The target was a peroxiredoxin family protein from Rhodospirillales.

Target sequence: MKETSRRRLSVVLFSGDYDRVHYSLAIASAAAAIDRPVSLFLTGNGLKLILDDFEGVPGWSLLGNSENGQSALKRDQEHHKNGICTIDATLKACVELNVKIYRCEMGIVIAGLNKKAFRDDLPLKSGGLSTFLSEAEKDGGQIIFI

Starting antibody Fv, with heavy (HC) and light (LC) chains each numbered sequentially: VH: QVQLQESGPGLVKPSETLSLTCTVSGFSVDEFSDHWVRQAPGKGLEWLGVIDLYGDTYYNTPFTSRLTISVDTSKNQFSLKLSSVTAADTAVYYCARTTTATIAHWGQGTLVTVSS VL: EIVLTQSPDFQSVTPKEKVTITCRASQSVSTSLHWYQQKPDQSPKLLIKHASKLASGIPSRFSGSGSGTDFTLTINSLEAEDAATYYCQQSKSNRPTFGQGTKLEIK

Predicted structure:
């Protein structure tokens, strides 16, 4: 018997602010945990989430400060102390829950980056906005922009 | 830019505690996962343990009763203490650092001899 | 504990030849397998990360392949400076382990 498909949640992550990036992962993983198909489309400063380590520092530590003024790294450490899933742990949970993670081809060019700039321990897809929109339309899907 | 430097006594008596410090420069000690790895003369690499950027510790199973790894952010250092040493603990000790999955930055190593 | 077994333990090799070193894991590590080079009296140096990706600054004569339990490090045209001991290391578990090492010497 064919089960009813749940609506896809398609998240455009444009912001590079730590709080917005962290909560985008929280929403994506939560949607995936209730069996929704999820796409996470990284562009703008959101691409910093998936940068490779540089000089021994996690790439995501280059995200913008939290609204309370803490650096991304310090805010993430405070989340851990308070029992909140950290940015890297939540990103890996998204992968385990089959969230599709795209890096925007146009966004990569605009940022002056190339494929080697990105971490290679995760299944990252490359795609354009037309690919994202085509996928987001399926099954009456939802788009959020962050 | 990241540099790690081991320091401590090169000679330790049996049954005493081996104590080493790794000084980190370039970045804060709590920004990465910090490892200790050793290598007995003529032998391979043996991972001892890690303290991660969240302060959680994981030790190689044979060392769980003897090994303590700690961090001192005010001095930008992390430390190893290995109690009740024997001649089998004679090795070059490395401090090292990782953030994702690879141990990419290594100190130069310091030889510790346990002499009975 | 995930045990990594390298083969061979030792190999005497001629410059310009292709050299292959293997690493077998006691259980699947997916692609969480890395290769290190250690020259005498030096610290280990990362060569290959995540089975097949060259680390920064590593010459293209080095390559890696494999997934699951069977992995290979290849040096396509050996140079004299490649005489060293090579280790594989898994990061699948929160207790990383190293292979026993493979020593390469120049004939």
């Amino acid at each position: 018997m064919k089960e009813t498909s749940r609506r896809r949640l398609s998240v455009v992550l444009f912001s590079g602010d730590y709080d917005r990036v962290h909560y985008s992962l929280a929403i994506a993983s939560a949607a995936a945990a209730i069996d929704r198909p999820v796409s996470l489309f990284l562009t703008g400063n959101g691409l910093k989430l998936i940068l490779d380590d540089f000089e021994g520092v996690p790439g995501w530590s280059l995200l913008g400060n939290s609204e309370n003024g803490q650096s991304a790294l310090k805010r993430d450490q405070e989340h851990h102390k308070n029992g909140i899933c950290t940015i890297d742990a939540t990103l890996k949970a998204c992968v385990e829950l089959n969230v599709k993670i795209y890096r925007c081809e146009m966004g990569i060019v605009i940022a002056g980056l190339n494929k080697k700039a990105f971490r290679d321990d995760l299944p990252l897809k490359s795609g354009g906005l037309s690919t994202f929109l085509s996928e987001a339309e399926k099954d009456g899907g939802q788009i959020i922009f962050i | 830019q990241v540099q790690l430097q081991e320091s401590g006594p090169g000679l330790v008596k049996p049954s005493e505690t081996l104590s080493l410090t790794c000084t980190v420069s370039g970045f804060s000690v709590d920004e990465f996962s910090d490892h200790w790895v050793r290598q007995a003369p003529g032998k391979g690499l043996e991972w001892l343990g890690v303290i991660d950027l969240y302060g959680d510790t994981y030790y190689n199973t044979p060392f769980t009763s003897r090994l303590t790894i700690s961090v001192d952010t005010s001095k930008n250092q992390f430390s190893l203490k290995l109690s009740s040493v024997t001649a089998a603990d004679t090795a070059v000790y490395y401090c090292a650092r990782t953030t994702t999955a690879t141990i990419a930055h290594w100190g130069q190593g310091t030889l510790v001899t346990v002499s009975s | 504990e995930i045990v990594l077994t390298q083969s061979p333990d030792f190999q005497s090799v001629t410059p310009k030849e292709k050299v292959t070193i293997t690493c077998r894991a006691s259980q699947s590590v997916s692609t969480s397998l890395h290769w290190y080079q250690q020259k005498p009296d030096q610290s280990p140096k990362l060569l290959i990360k995540h089975a097949s990706k060259l680390a920064s600054g590593i010459p293209s004569r080095f390559s890696g392949s494999g997934s699951g339990t069977d992995f290979t490090l290849t040096i396509n045209s050996l140079e004299a400076e490649d005489a060293a001991t090579y280790y594989c290391q898994q990061s699948k578990s929160n207790r990383p382990t190293f292979g026993q090492g493979t020593k390469l010497e120049i004939k």

All structures and outcomes here were computed, and none was checked by experiment.

## Mutant 1: LC position 49

LC Lys49→Tyr scored below the starting design, our first reference. This framework lysine had formed a salt bridge with target Asp52 and rested against Asp120. With tyrosine, the antibody could not be placed reliably, which suggested that a positive charge mattered beside these acidic loops.

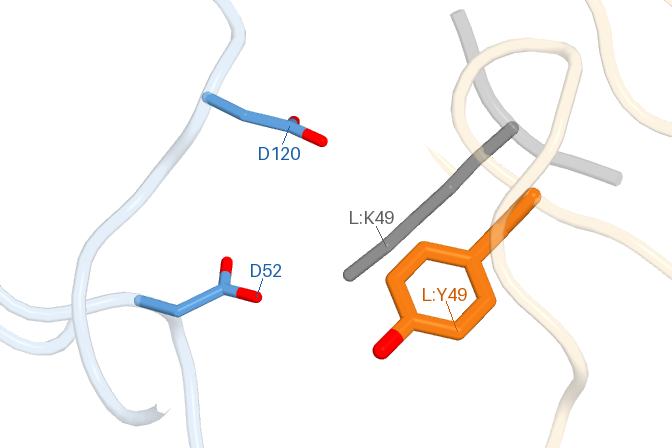
LC Lys49→Tyr beside target Asp52 and Asp120, with the old side chain gray, the new one orange and target residues blue. Here and below, any dashes link polar atoms that lie close in one sampled model; only those that persist from model to model count as bonds in the text.

## Mutant 2: HC position 27

HC Phe27→Lys came out ahead in the prediction and became the reference. The phenylalanine, in CDR-H1, had lain against target Glu55 and Val57, whereas the lysine found no lasting partner. Contacts therefore did not explain the gain, although a positive charge may have suited the acidic surroundings.

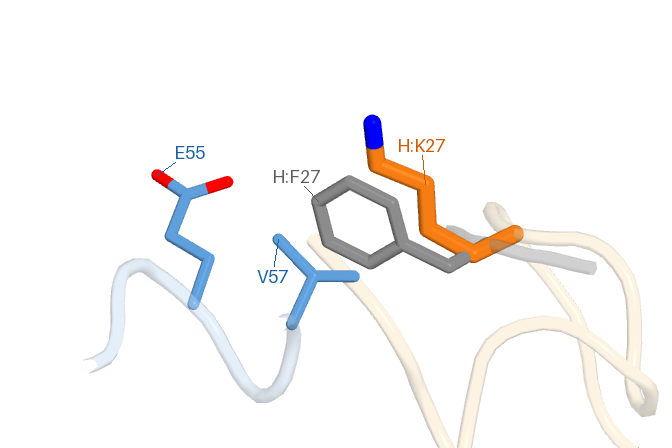
HC Phe27→Lys near target Glu55 and Val57.

## Mutant 3: HC position 54

With HC Tyr54→His, the modelled interface deteriorated sharply. This CDR-H2 tyrosine had hydrogen-bonded to Asp76 on a target helix and fitted against Asp76, Gln77, His80 and the loop residue Thr86. Histidine gave no dependable binding arrangement, perhaps because its shorter side chain could not span those partners.

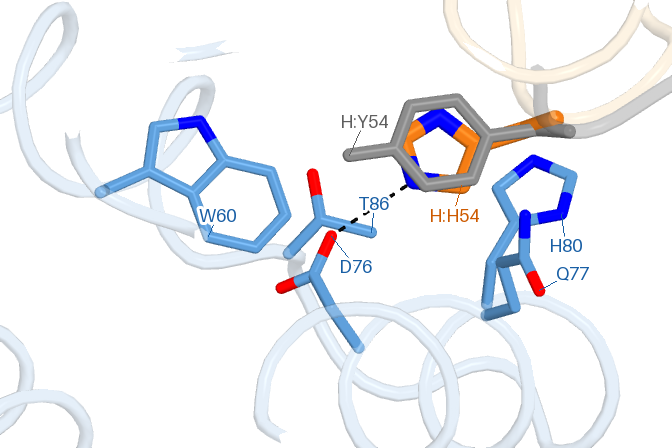
HC Tyr54→His among target Asp76, Gln77, His80 and Thr86.

## Mutant 4: HC position 53

Next door, HC Leu53→Trp made a much poorer predicted binder. The leucine had hydrogen-bonded to target Gln77 through its backbone. Tryptophan offered the same backbone atoms, yet the complex became uncertain, so its bulk may have disturbed the seating of CDR-H2.

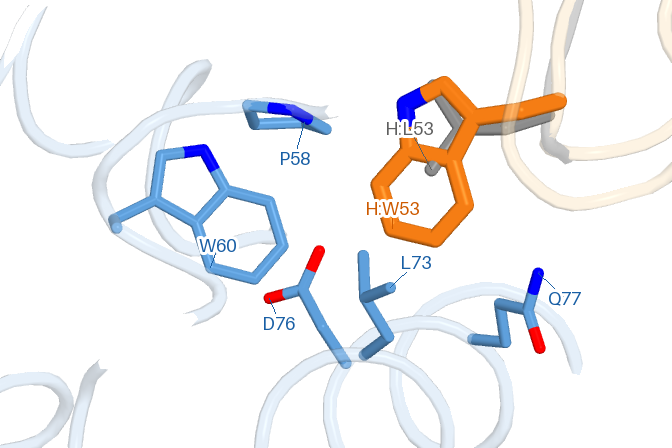
HC Leu53→Trp with target Trp60, Leu73 and Gln77.

## Mutant 5: HC position 54

HC Tyr54→Met scored far below the reference, and no convincing complex emerged. Methionine was hydrophobic, but it had neither a flat ring to lay against the target helix nor a hydroxyl for target Asp76. Hydrophobicity alone seemed insufficient here.

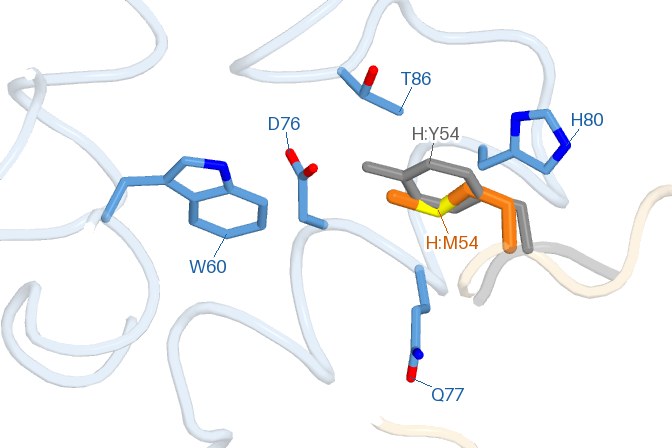
HC Tyr54→Met facing target Asp76, Gln77, His80 and Thr86.

## Mutant 6: HC position 100

The modelled interaction got stronger with HC Thr100→Tyr, which was carried forward. In CDR-H3, the threonine had engaged only target Asp53. Tyrosine reached further, hydrogen-bonding to the backbone of target Leu51 and Gly59 and touching Asp52, Asp53, Pro58, Arg119 and Asp121. That wider coverage plausibly helped in this particular background.

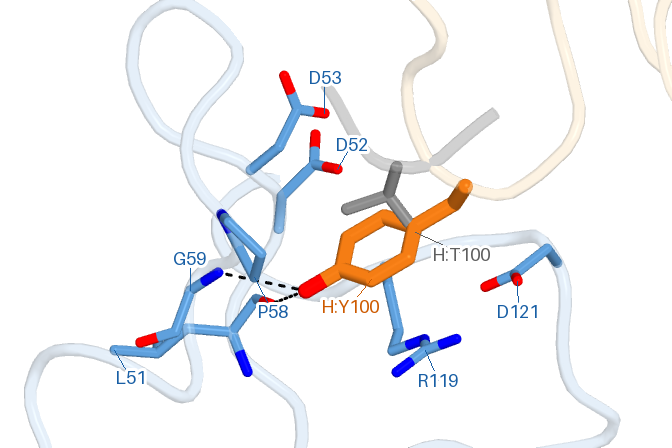
HC Thr100→Tyr amid target Leu51, Asp52, Asp53, Gly59 and Arg119.

## Mutant 7: HC position 53

HC Leu53→Thr came out far behind in the prediction. Where leucine had made its backbone hydrogen bond to target Gln77, threonine left the docking unresolved. Since a larger residue and a smaller, polar one both fared badly, leucine's shape and hydrophobicity probably mattered.

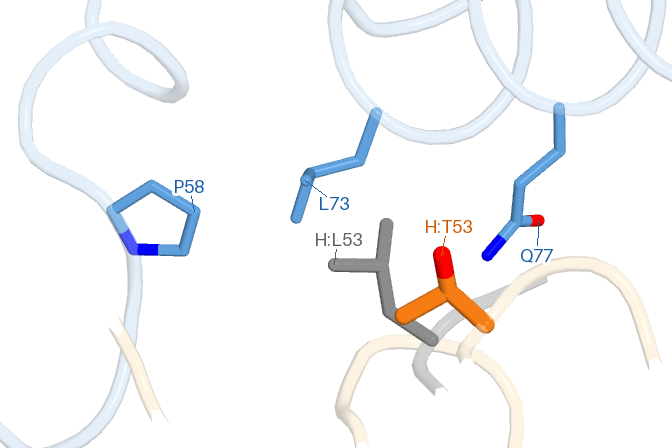
HC Leu53→Thr near target Pro58, Leu73 and Gln77.

## Mutant 8: HC position 32

HC Phe32→Gln improved the modelled interface and joined the reference. The CDR-H1 ring had leaned on target Gly56 and Val57, while glutamine hydrogen-bonded to target Asp53 and met Pro58. Elsewhere, HC Lys27 gained a salt bridge with target Glu55, HC Val2 reached target Gly56, and HC Leu53 touched target Trp60. A slimmer, polar side chain apparently let the surfaces settle together differently.

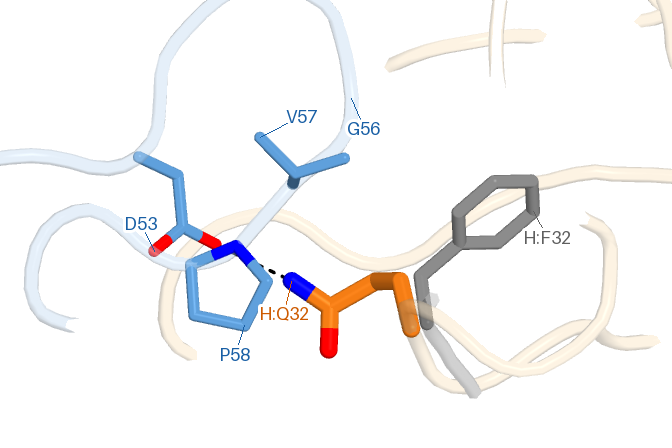
HC Phe32→Gln alongside target Asp53, Gly56, Val57 and Pro58.

## Mutant 9: HC position 99

HC Thr99→Lys gave a better predicted binder and was kept. Like the threonine, this CDR-H3 lysine sat against target Asp53, but it added a salt bridge to Asp52. The charge pairing likely outweighed a lost contact between HC Tyr100 and target Asp121.

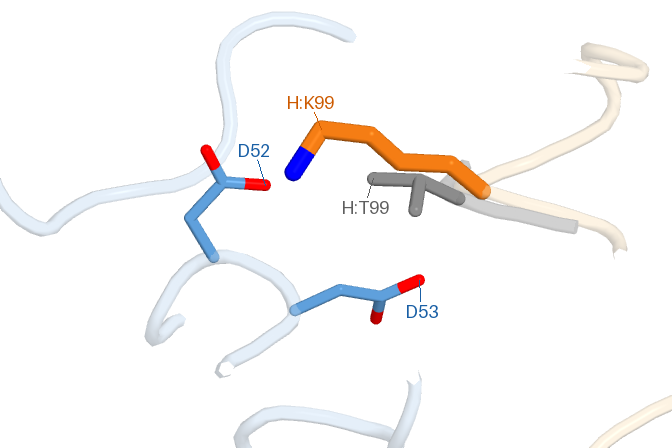
HC Thr99→Lys beside target Asp52 and Asp53.

## Mutant 10: LC position 50

LC His50→Gly scored about level with the reference and was not adopted. The CDR-L2 histidine had touched target Asp121, and glycine made no consistent contact. Meanwhile, LC Lys53 gained a hydrogen bond to the backbone of target Asp120, possibly compensating.

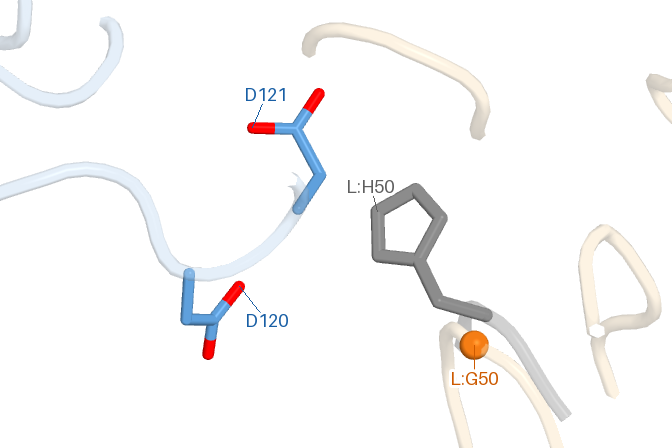
LC His50→Gly near target Asp120 and Asp121.

## Mutant 11: HC position 30

The modelled interaction got much weaker with HC Asp30→Lys. This CDR-H1 position kept its backbone hydrogen bond to target Gln77, and HC Tyr100 even regained target Asp121, so the contacts did not account for the drop. Repulsion from nearby target Lys74 was one possibility.

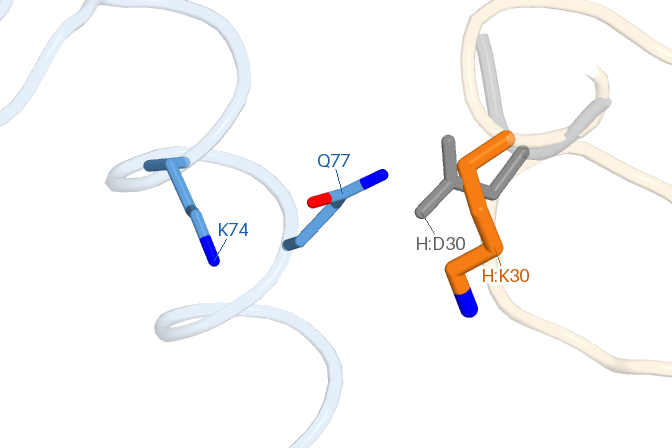
HC Asp30→Lys with target Lys74 and Gln77.

## Mutant 12: HC position 31

HC Glu31→Leu fell far behind in the prediction. The CDR-H1 glutamate had nestled against target Val57 and Leu73, but leucine, though hydrophobic like them, held neither. HC Val2 also lost target Glu55 and Gly56, and HC Lys27 lost target Val57, suggesting that this whole edge had loosened.

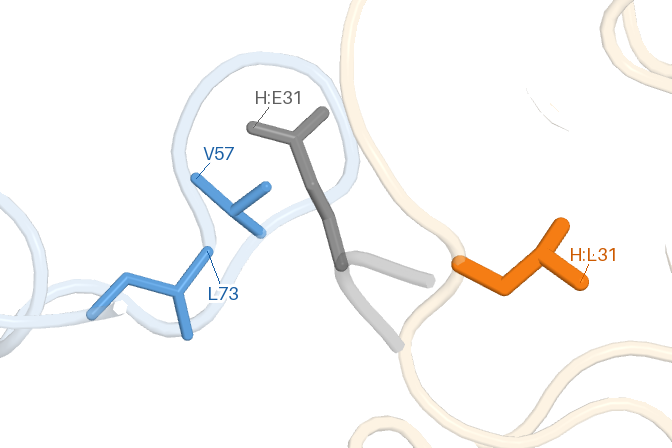
HC Glu31→Leu next to target Val57 and Leu73.

## Mutant 13: HC position 30

HC Asp30→His scored below the reference. The backbone bond to target Gln77 again survived, although HC Tyr100 lost a hydrogen bond to target Asp53. Aspartate thus led, mostly neutral histidine followed and lysine trailed, an order consistent with a preference for negative charge near target Lys74.

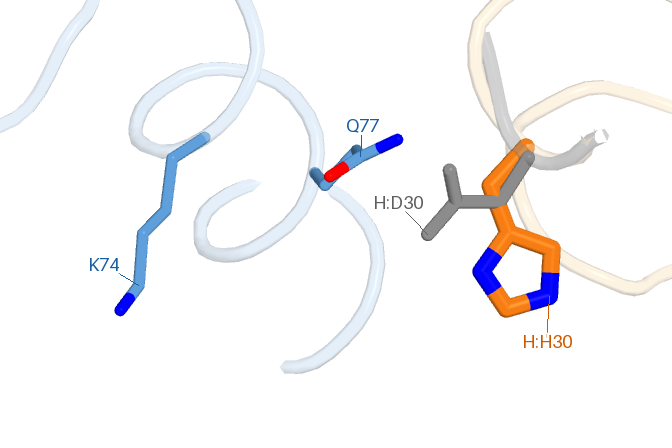
HC Asp30→His beside target Lys74 and Gln77.

## Mutant 14: HC position 54

HC Tyr54→Asp was a far poorer predicted binder, with no trustworthy placement on the target. It removed the ring that had covered the helix and presumably put a negative charge near target Asp76, formerly a hydrogen-bond partner.

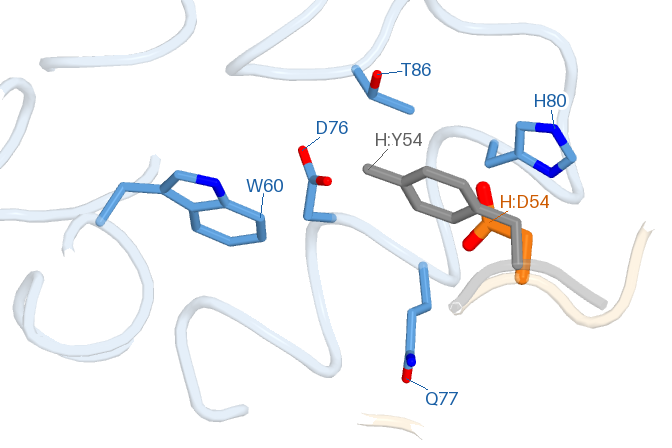
HC Tyr54→Asp, overlaid on the earlier design's pose, with target Asp76, Gln77, His80 and Thr86.

## Mutant 15: HC position 54

With HC Tyr54→Asn, the modelled interface deteriorated severely, and the binding arrangement was again uncertain. Asparagine was neutral, so repulsion could not be the whole story at this position. Every replacement lacked tyrosine's combination of a broad ring and a hydroxyl reaching target Asp76, the likelier common cause.

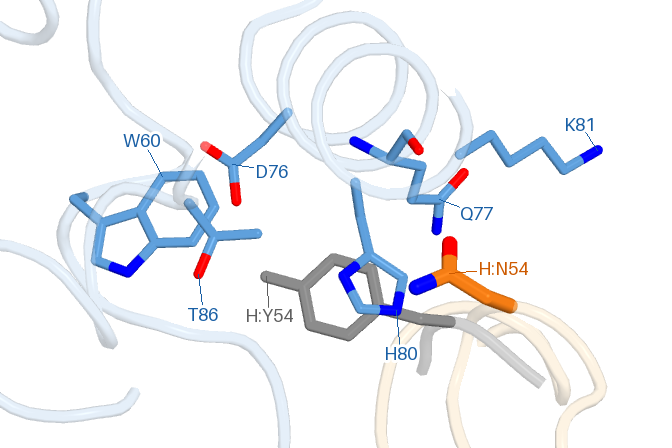
HC Tyr54→Asn among target Asp76, Gln77, His80, Lys81 and Thr86.

## Mutant 16: HC position 100

HC Tyr100→Thr, a return to the starting residue, scored above the reference and replaced it. Tyrosine had hydrogen-bonded to target Asp53 and the Leu51 backbone. Threonine bonded to target Asp52 and to both the side chain and backbone of Asp53, while keeping contact with Arg119. LC Lys49 recovered its salt bridge with target Asp52, and HC Leu53 reached target Leu73.

Why had the preference reversed? HC Gln32 and Lys99 had arrived in between, both engaging the same acidic loop, and in their company a compact residue may have fitted better.

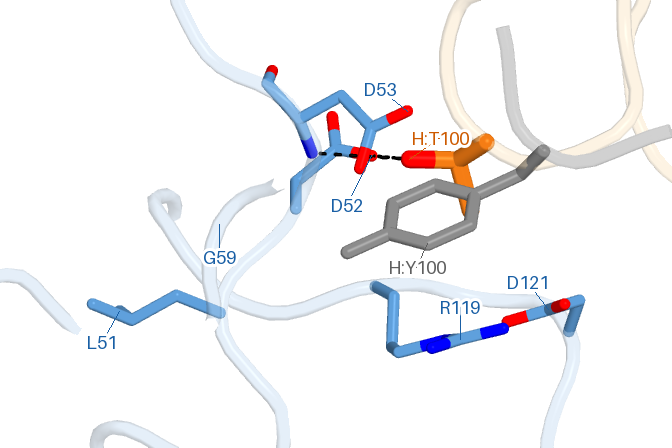
HC Tyr100→Thr amid target Leu51, Asp52, Asp53 and Arg119.

## What the predictions favored

The best design of the series carried HC Phe27→Lys + Phe32→Gln + Thr99→Lys. It was a far better predicted binder than the start, with a confidently modelled interface.

Final sequence: VH: QVQLQESGPGLVKPSETLSLTCTVSGKSVDEQSDHWVRQAPGKGLEWLGVIDLYGDTYYNTPFTSRLTISVDTSKNQFSLKLSSVTAADTAVYYCARTKTATIAHWGQGTLVTVSS VL: EIVLTQSPDFQSVTPKEKVTITCRASQSVSTSLHWYQQKPDQSPKLLIKHASKLASGIPSRFSGSGSGTDFTLTINSLEAEDAATYYCQQSKSNRPTFGQGTKLEIK

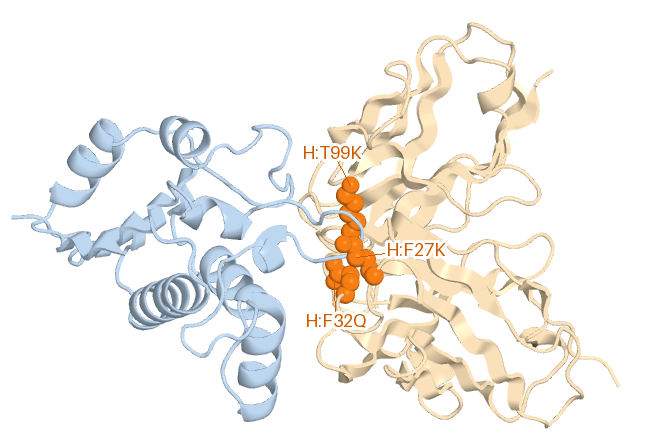
The whole final complex, with the target pale blue, the binder pale orange and side chains that differ from the start as orange spheres.

Against the target's helical patch, the predictions favored precise shape. HC Tyr54 supplied a ring for target Gln77, His80 and Thr86 and a hydroxyl for Asp76. HC Leu53 supplied a medium-sized hydrophobic side chain for target Trp60 and Leu73.

Against the acidic loops, they favored hydrogen-bonding side chains and positive charge. That meant HC Gln32 and Thr100 at target Asp53, lysines at HC 27 and 99, and LC Lys49 bridging target Asp52 and Asp120. The choice at HC 100 appeared to depend on its neighbors, while LC 50 tolerated losing its side chain.

The predictions argued against the replacements tried for HC Tyr54, HC Leu53 and LC Lys49, and against treating the whole target as acidic. HC Asp30 and Glu31 were best left negatively charged, with lysine at the former and leucine at the latter especially costly.